Target, an archaeal mRNA interferase toxin of the RelE/StbE family (type II toxin-antitoxin system): MKYKIKTTKPFEKDFKNSNKNIREIAINKIEKLRNNPHSFKRLHGSLKGKYSLRVGEYRIVYAIDDDKKEVILYCLSHRKKVYERV

Starting antibody Fv: VH: QVQLVESGPALVKPTQTLTLTCSFSGFEISFSTNWVSWIRQPPGKALEWLALILSKELEFYSSSLKTRLTISKDTSKSQVVLTMTNMDPVDTATYYCARMHYISELFQSVFDLWGRGTLVTVSS VL: QPVLTQPPSASGTPGQRVTISCSGSSSNIGSNLVSWYQQVPGTAPKLLIYGNNNRPSGVPDRFSGSKSATSASLAISGLQSEDEADYYCAAWDSSESFPTVFGGGTKLTVL

This is the structural model for those sequences.
């Protein structure tokens, strides 16, 4: 059973402001999250409990709610700014 | 079971605002796979894409018409609303809502399900 | 004016093979997959071809597509009277804010 994707207002703003190539790659990779959201990089420190999905020089920071079968997308941020945003 | 149905006025006067509703069933708008779009077709002419909504606050518009268009999703209903301001006789067309489905294996999105369309005539 | 160029009309007789061309550029057909839509007069369009040459369920195998460089082609073999319709190509265009542009359409007449 695939996970449902939930977006947040910060993520939607980031996505709308990204270039077209990044948006296309992001959509494709987010679809893969629906099948296996635990397989990507686990974050630590202030982002403990969240995960990172690579989209070129950008990262999607997300969390998994296994009880509801949901993936919550928090931001689409440049790799050097991830800990500054969330 | 899976369908989209357009509703709205058949006749609009110049300068008025057009509001169209797309009621859909059998699927949900999903950020990564299923989106709802509006396309219009003037009589005897080609298809023209108007707008797309991926989530409640994530929408895209035709660059030539974006100042006149608003697309929104009702959070409590399976409905998408298109508003087009300052209507003109050249905007006379059949307006379609369609599902835009993303085929992840191909990295391609397609309009795989269409409503029957609703003819809107703009006339004084 | 449409970004993708199609001949405005085409014709054939029952049983013939007919092709409909779609000319684009490196920013659309040259870089992206092509889809085709069939619109029978008085009805909504329906998806006919995706991924250049894949048929959705229910589309007869006499419909096929191809792509070479910046051009695409829809072929209809064994032409039948019910194939009389308008045909539209579509592809994503990297120069546009939205992923899909349509061709101008080709009206196919079955004689």
């Amino acid at each position: 059973m695939k996970y449902k994707i939930k977006t947040t207002k910060p993520f939607e703003k980031d996505f709308k402001n990204s270039n077209k190539n990044i948006r296309e790659i992001a959509i494709n990779k987010i679809e893969k999250l629906r099948n296996n959201p635990h397989s990507f990089k686990r974050l630590h420190g202030s982002l403990k409990g969240k995960y990172s999905l690579r989209v070129g020089e950008y990262r999607i920071v997300y969390a998994i709610d296994d009880d509801k079968k949901e993936v919550i997308l928090y931001c689409l941020s440049h790799r050097k700014k991830v800990y500054e945003r969330v | 079971q899976v369908q989209l149905v357009e509703s709205g006025p058949a006749l609009v006067k110049p300068t008025q605002t057009l509001t169209l509703t797309c009621s859909f069933s059998g699927f949900e708008i999903s950020f990564s796979t299923n989106w709802v779009s509006w396309i219009r077709q003037p009589p005897g002419k080609a298809l023209e894409w108007l707008a797309l909504i991926l989530s409640k606050e994530l929408e895209f518009y035709s660059s030539s018409l974006k100042t006149r268009l608003t697309i929104s999703k009702d959070t409590s209903k399976s409905q998408v609303v298109l508003t087009m301001t300052n209507m003109d006789p050249v905007d006379t067309a059949t307006y379609y809502c369609a599902r835009m489905h993303y085929i992840s294996e191909l990295f391609q999105s397609v309009f795989d399900l269409w409503g029957r369309g609703t003819l809107v005539t703009v006339s004084s | 004016q449409p970004v993708l160029t199609q001949p405005p009309s085409a014709s054939g007789t029952p049983g013939q093979r007919v092709t409909i061309s779609c000319s684009g550029s490196s920013s659309n057909i040259g870089s992206n997959l092509v889809s085709w839509y069939q619109q029978v007069p008085g009805t909504a369009p329906k998806l006919l071809i995706y991924g250049n040459n894949n048929r959705p369920s229910g589309v007869p195998d006499r419909f096929s597509g191809s792509k070479s460089a910046t051009s695409a082609s829809l072929a209809i073999s064994g032409l039948q009277s019910e194939d009389e319709a308008d045909y539209y190509c579509a592809a994503w265009d990297s120069s546009e804010s939205f992923p899909t542009v349509f061709g101008g359409g080709t009206k196919l007449t079955v004689l």

The target site is mostly helical, with a few strand residues. It combines hydrophobic side chains (I5, F11, F15, I27, I30, L73) with polar and charged ones, including E12, K16, R23, N28 and E31. Numbering runs sequentially along each chain. All structures and binding effects here are computed from modelled interfaces, not measured.

## Round 1

Would heavy-chain L58→K/E59→Y, in CDR-H2, hurt binding? The starting design has no reliable pose, so its contacts are unknown.

Result: Yes, it is predicted to hurt. The pair makes the loop more positive, but the pose stays uncertain and offers no explanation.

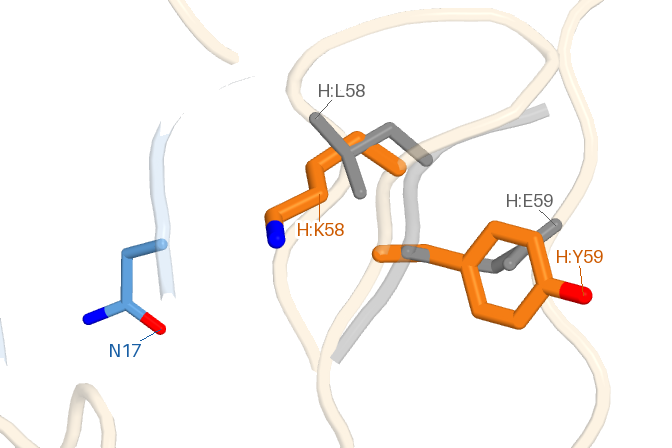
Heavy-chain L58→K/E59→Y near target N17, with the old binder overlaid on the new pose, old side chains gray, new ones orange and target residues blue. Each close-up shows one of several predicted models, with close polar atoms joined by dashes; the discussion ignores those that don't recur across predictions.

## Round 2

Does the starting design gain or lose predicted affinity with heavy-chain L54→G/F107→G, in CDR-H2 and CDR-H3?

Result: It loses predicted affinity and still has no settled pose. Replacing two hydrophobic side chains with glycine may loosen the loops.

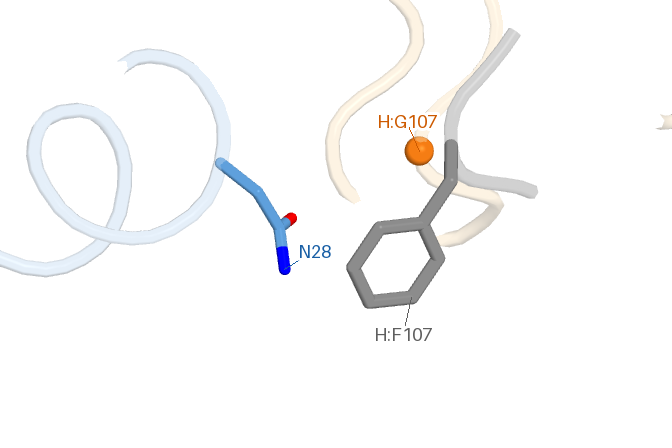
Heavy-chain F107→G near target N28.

## Round 3

Which is predicted to bind more tightly, the starting design or heavy-chain F107→I/light-chain S94→P, which alters both CDR3 loops?

Result: Neither; their predicted binding is about equal, and the starting design stays. No dependable contacts emerge for the isoleucine or the rigid proline.

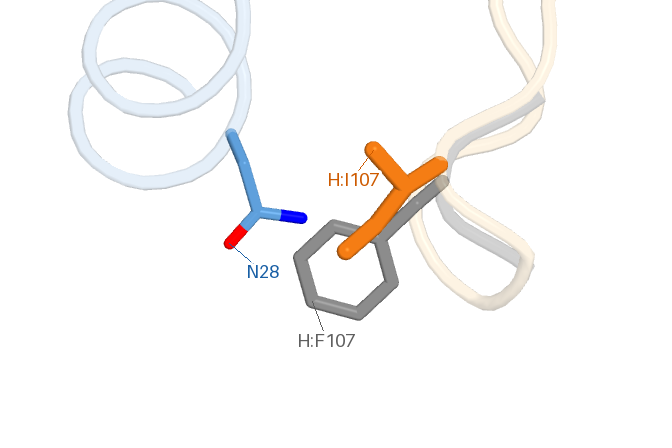
Heavy-chain F107→I near target N28.

## Round 4

Would heavy-chain F31→Y/F107→L, adding a hydroxyl in CDR-H1 and removing a ring in CDR-H3, improve the starting design?

Result: No, it is a predicted setback. With the pose unresolved, the cause is unclear.

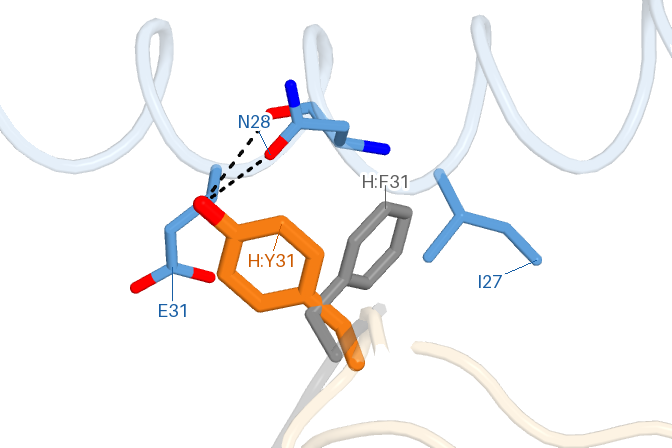
Heavy-chain F31→Y near target I27, N28 and E31, with the old binder overlaid on the new pose.

## Round 5

How does binding shift, if at all, when heavy-chain W35→Q/F107→Q replaces aromatics in CDR-H1 and CDR-H3 with polar amides?

Result: Predicted binding shifts downward. Lost hydrophobic surface could matter, but there is no trustworthy pose to show it.

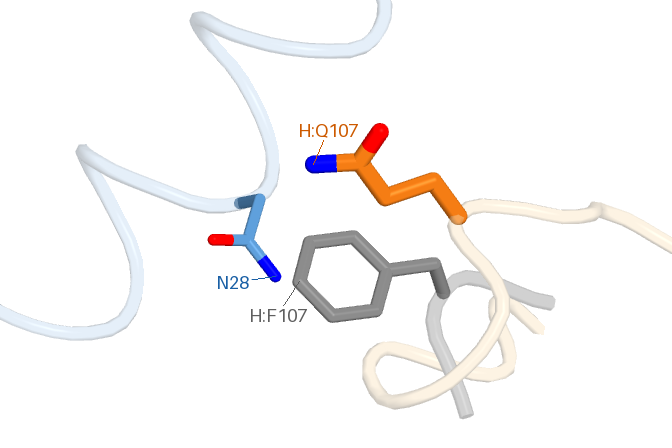
Heavy-chain F107→Q near target N28.

## Round 6

Would heavy-chain H101→L/F107→K, both in CDR-H3, hurt how the starting design sticks to the target?

Result: No, it is predicted to help, and this becomes the working design. A defined pose appears, with heavy-chain K107 against target N28 and heavy-chain L101 making no lasting target contact. Lysine's long, polar-tipped chain may suit this polar spot, or leucine may shape the loop; their effects cannot be separated.

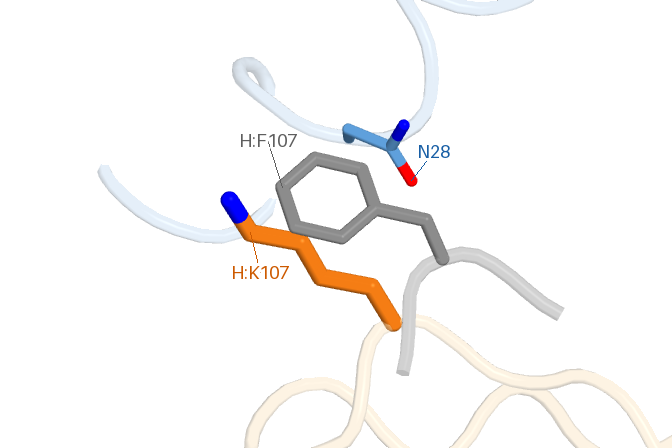
Heavy-chain F107→K near target N28.

## Round 7

Does the working design gain or lose computed affinity with heavy-chain V36→I/S109→R? Neither original residue, in CDR-H1 and CDR-H3 respectively, consistently touches the target.

Result: It is predicted to lose affinity, and the pose becomes uncertain. The larger side chains may disturb the loops indirectly, though contacts do not explain the loss.

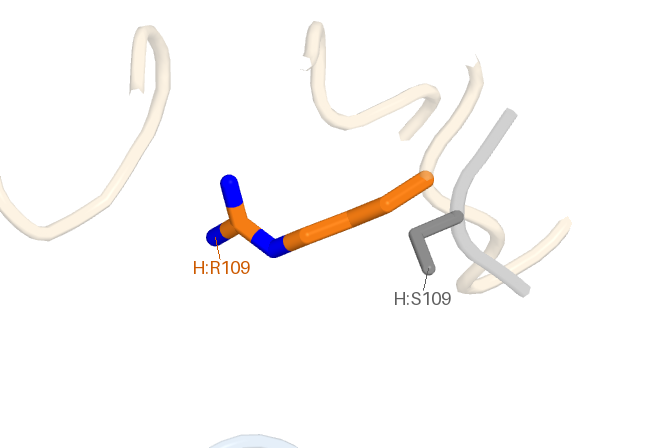
Heavy-chain S109→R, with no target residue close enough to draw.

## Round 8

Which is expected to bind more tightly, the working design or heavy-chain F31→L/E57→L? Heavy-chain F31 nestles against target T7, F11, F15 and I30, while heavy-chain E57, in CDR-H2, grazes target K9, E12 and K16.

Result: The working design is predicted to. The variant has no clear pose. Leucine may fit the hydrophobic patch less well, or removing an acid near two target lysines may cost attraction.

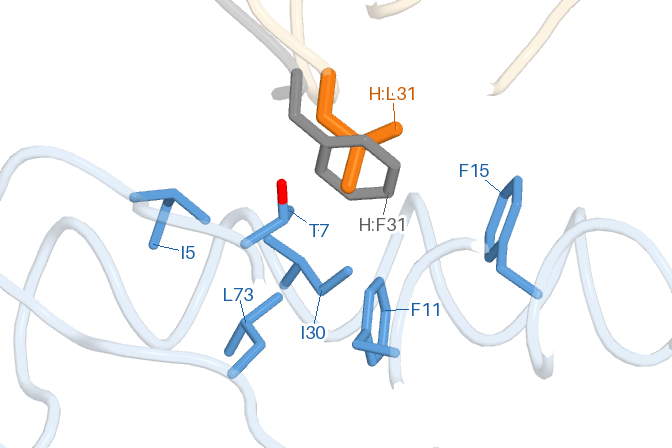
Heavy-chain F31→L among target I5, T7, F11, F15, I30 and L73.

## Round 9

Would heavy-chain T33→D/F60→E improve the working design? Heavy-chain T33, in CDR-H1, touches target R34, and heavy-chain F60, in CDR-H2, lies against target F15 and R23.

Result: No, it is a large predicted setback, and the defined pose is lost. Nearby arginines might seem to invite acids, but glutamate probably cannot replace an aromatic ring against target F15. The aspartate may also be repelled by target E31.

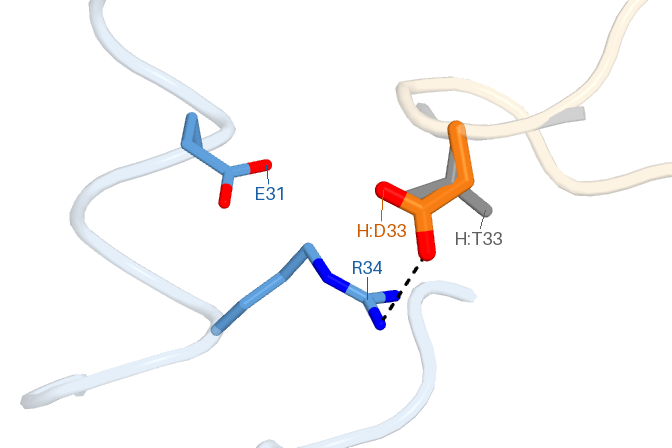
Heavy-chain T33→D near target E31 and R34.

## Round 10

How does binding shift, if at all, with heavy-chain F31→S/S55→T? Heavy-chain F31 covers the hydrophobic patch, and heavy-chain S55, in CDR-H2, hydrogen-bonds to target E12.

Result: Predicted binding shifts sharply downward, leaving no reliable pose. Serine offers the patch little nonpolar surface, and threonine's extra methyl may crowd the hydrogen bond. Either could be responsible.

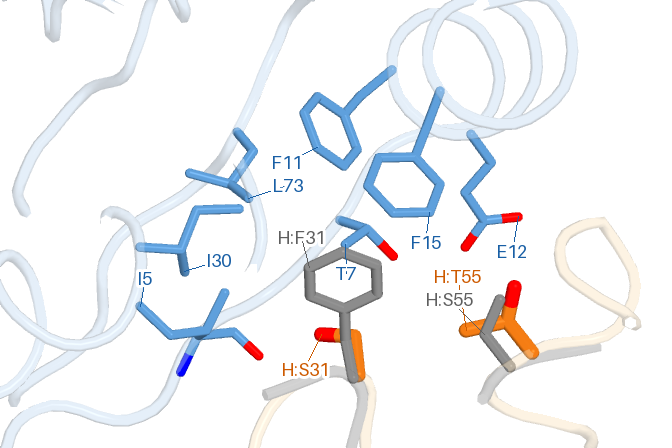
Heavy-chain F31→S/S55→T overlaid on the earlier pose, with target residues including F11, E12, F15 and I30.

## Round 11

Would heavy-chain S104→A/light-chain P99→I hurt binding? Heavy-chain S104, in CDR-H3, rests against target E31, while light-chain P99, in CDR-L3, has no persistent target contact.

Result: No, it is predicted to help greatly, and both substitutions join the working design. Heavy-chain A104 touches target E31 and K32 and forms a backbone hydrogen bond to target N28. Light-chain I99 makes no steady contact.

Elsewhere, heavy-chain F31 reaches target I27, heavy-chain S32 meets target E31, and heavy-chain E57 gains a backbone hydrogen bond to target E12. This suggests that several loops seat better, through either substitution or both.

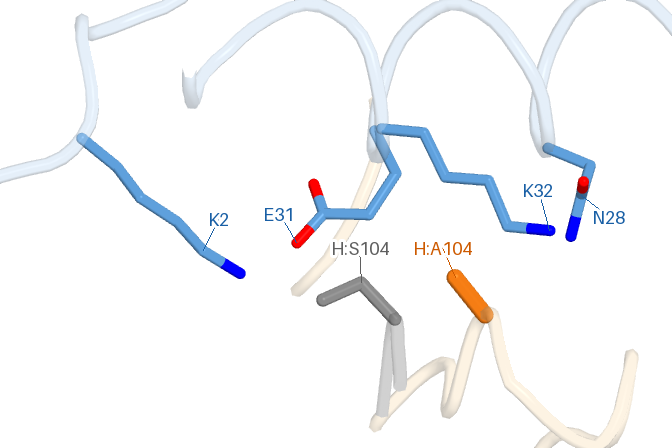
Heavy-chain S104→A near target K2, N28, E31 and K32.

## Round 12

Does heavy-chain E57→K/K107→I gain or lose modelled affinity? Heavy-chain E57 touches target E12 and makes a backbone hydrogen bond to it, while heavy-chain K107 lies against target N28.

Result: It loses predicted affinity. Heavy-chain K57 still touches target E12 but lacks the hydrogen bond, and heavy-chain I107 only brushes target N28. These losses seem to outweigh both the complementary charge and a new contact between light-chain F98 and target E24.

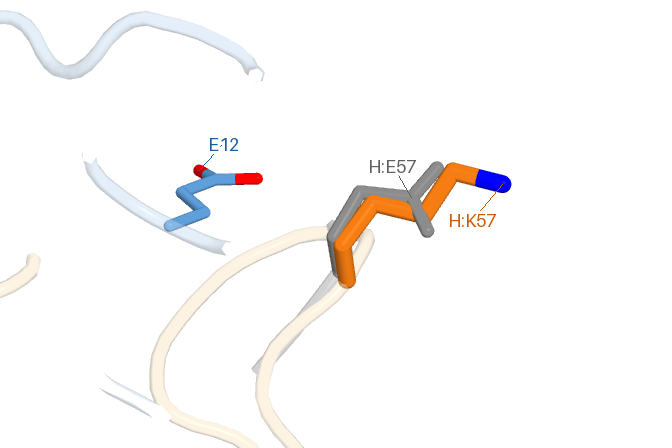
Heavy-chain E57→K beside target E12.

## Round 13

Which is predicted to bind more tightly, the working design or heavy-chain F31→V/F60→W? Heavy-chain F31 now contacts target I5, T7, F11, F15, I27, I30 and L73, and heavy-chain F60 touches target R23.

Result: The variant is predicted to, and it becomes the working design. Heavy-chain V31 keeps only target T7 and I30, but heavy-chain W60 spans target F15, K16 and R23. Heavy-chain L54 also meets target F15, and light-chain E96 forms a salt bridge with target R23. The broader tryptophan ring may more than offset the lost contacts while valine preserves some hydrophobic cover, though neither is tested alone.

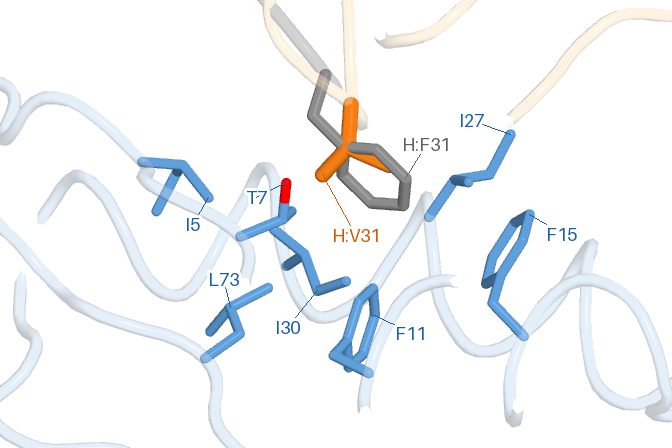
Heavy-chain F31→V among target residues including T7, F11, F15, I27 and I30.

## Round 14

Would heavy-chain S55→G/light-chain F98→N improve the working design? Heavy-chain S55 hydrogen-bonds to target E12, and light-chain F98, in CDR-L3, sits against target F15, R23 and I27.

Result: No, it is a major predicted setback, with no dependable pose. The likely costs are the missing serine hydroxyl and the exchange of an aromatic ring for a small amide at a largely hydrophobic surface.

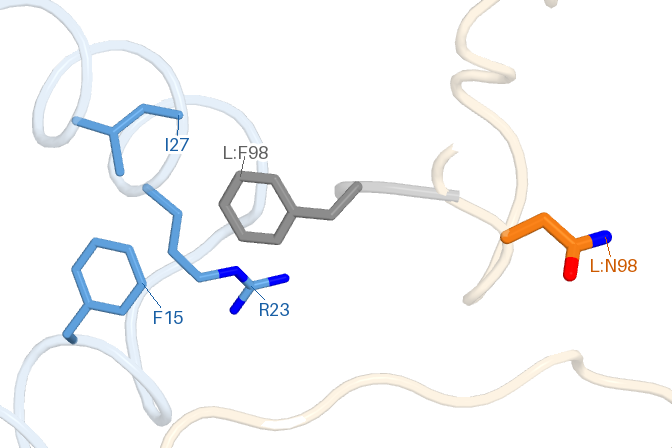
Light-chain F98→N overlaid on the earlier pose, near target F15, R23 and I27.

## Round 15

How does binding shift, if at all, with heavy-chain K56→Y/Y102→D? Heavy-chain K56, in CDR-H2, skims target E12. Heavy-chain Y102, in CDR-H3, lies across target I27, N28 and E31 and hydrogen-bonds to that asparagine.

Result: Predicted binding falls steeply, and the pose is no longer clear. Aspartate probably cannot match tyrosine's reach and brings negative charge near target E31. Losing the lysine near target E12 may contribute.

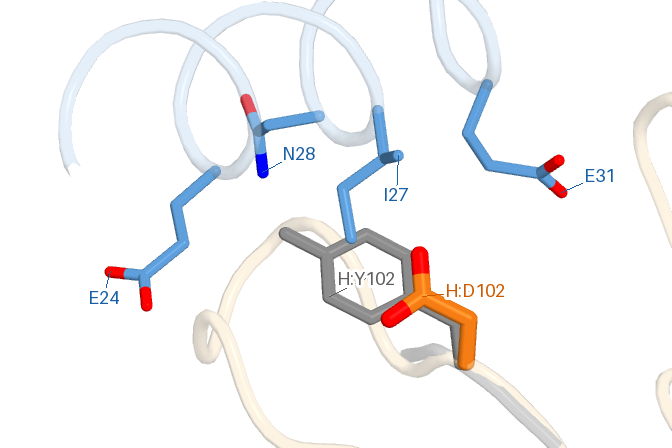
Heavy-chain Y102→D overlaid on the earlier pose, near target E24, I27, N28 and E31.

## Round 16

Would heavy-chain T33→H/L58→V hurt binding? Heavy-chain T33 now touches target E31, and heavy-chain L58 contacts target E12, F15 and K16.

Result: Yes, it is predicted to hurt. Heavy-chain H33 hydrogen-bonds to target E31 and reaches target R34, and heavy-chain E59 gains a salt bridge with target K16. However, heavy-chain V58, V31 and A104 lose touch with target K16, I30 and K32, respectively. The new polar bonds apparently do not repay the looser packing.

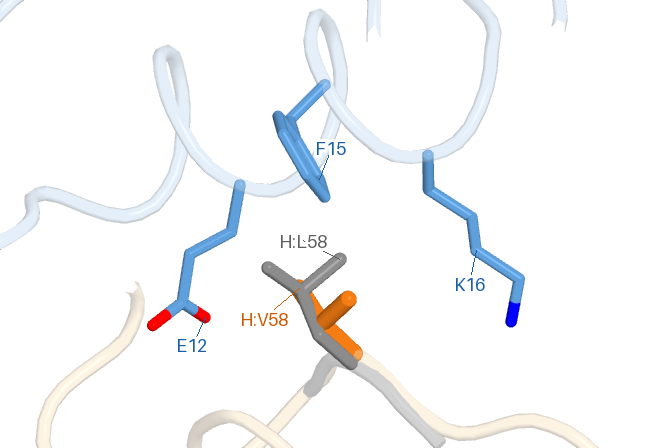
Heavy-chain L58→V near target E12, F15 and K16.

## Which design comes out best?

The round 13 design does, with far better predicted binding than the start. It carries heavy-chain F31→V/F60→W/H101→L/S104→A/F107→K and light-chain P99→I.

Final sequence: VH: QVQLVESGPALVKPTQTLTLTCSFSGFEISVSTNWVSWIRQPPGKALEWLALILSKELEWYSSSLKTRLTISKDTSKSQVVLTMTNMDPVDTATYYCARMLYIAELKQSVFDLWGRGTLVTVSS VL: QPVLTQPPSASGTPGQRVTISCSGSSSNIGSNLVSWYQQVPGTAPKLLIYGNNNRPSGVPDRFSGSKSATSASLAISGLQSEDEADYYCAAWDSSESFITVFGGGTKLTVL

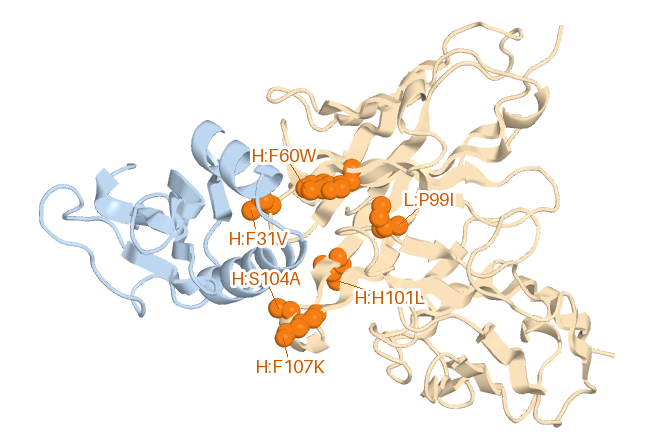
The final complex, with the target pale blue, the binder pale orange and side chains that differ from the start as orange spheres.

## What does this target want from a binder?

Substitutions come in pairs throughout, so preferences at single positions are inferences. The predictions favor aromatic and aliphatic cover over target F15 and I27, supplied by heavy-chain W35, L54, L58, W60 and Y102 and light-chain F98. They also favor a small residue at heavy-chain 104 and lysine at heavy-chain 107, both beside target N28. Valine suffices at heavy-chain 31 when paired with heavy-chain W60.

Polar partners surround that core. Heavy-chain S55 and E57 hydrogen-bond to target E12, heavy-chain Y102 and A104 to target N28, and heavy-chain S32 to target E31. The acids heavy-chain E28 and light-chain E96 pair with target K4 and R23, respectively.

The predictions disfavor pairs that replace the aromatics at heavy-chain 60, heavy-chain 102 or light-chain 98 with acids or a small amide, that alter heavy-chain S55, or that trade close packing for extra polar bonds.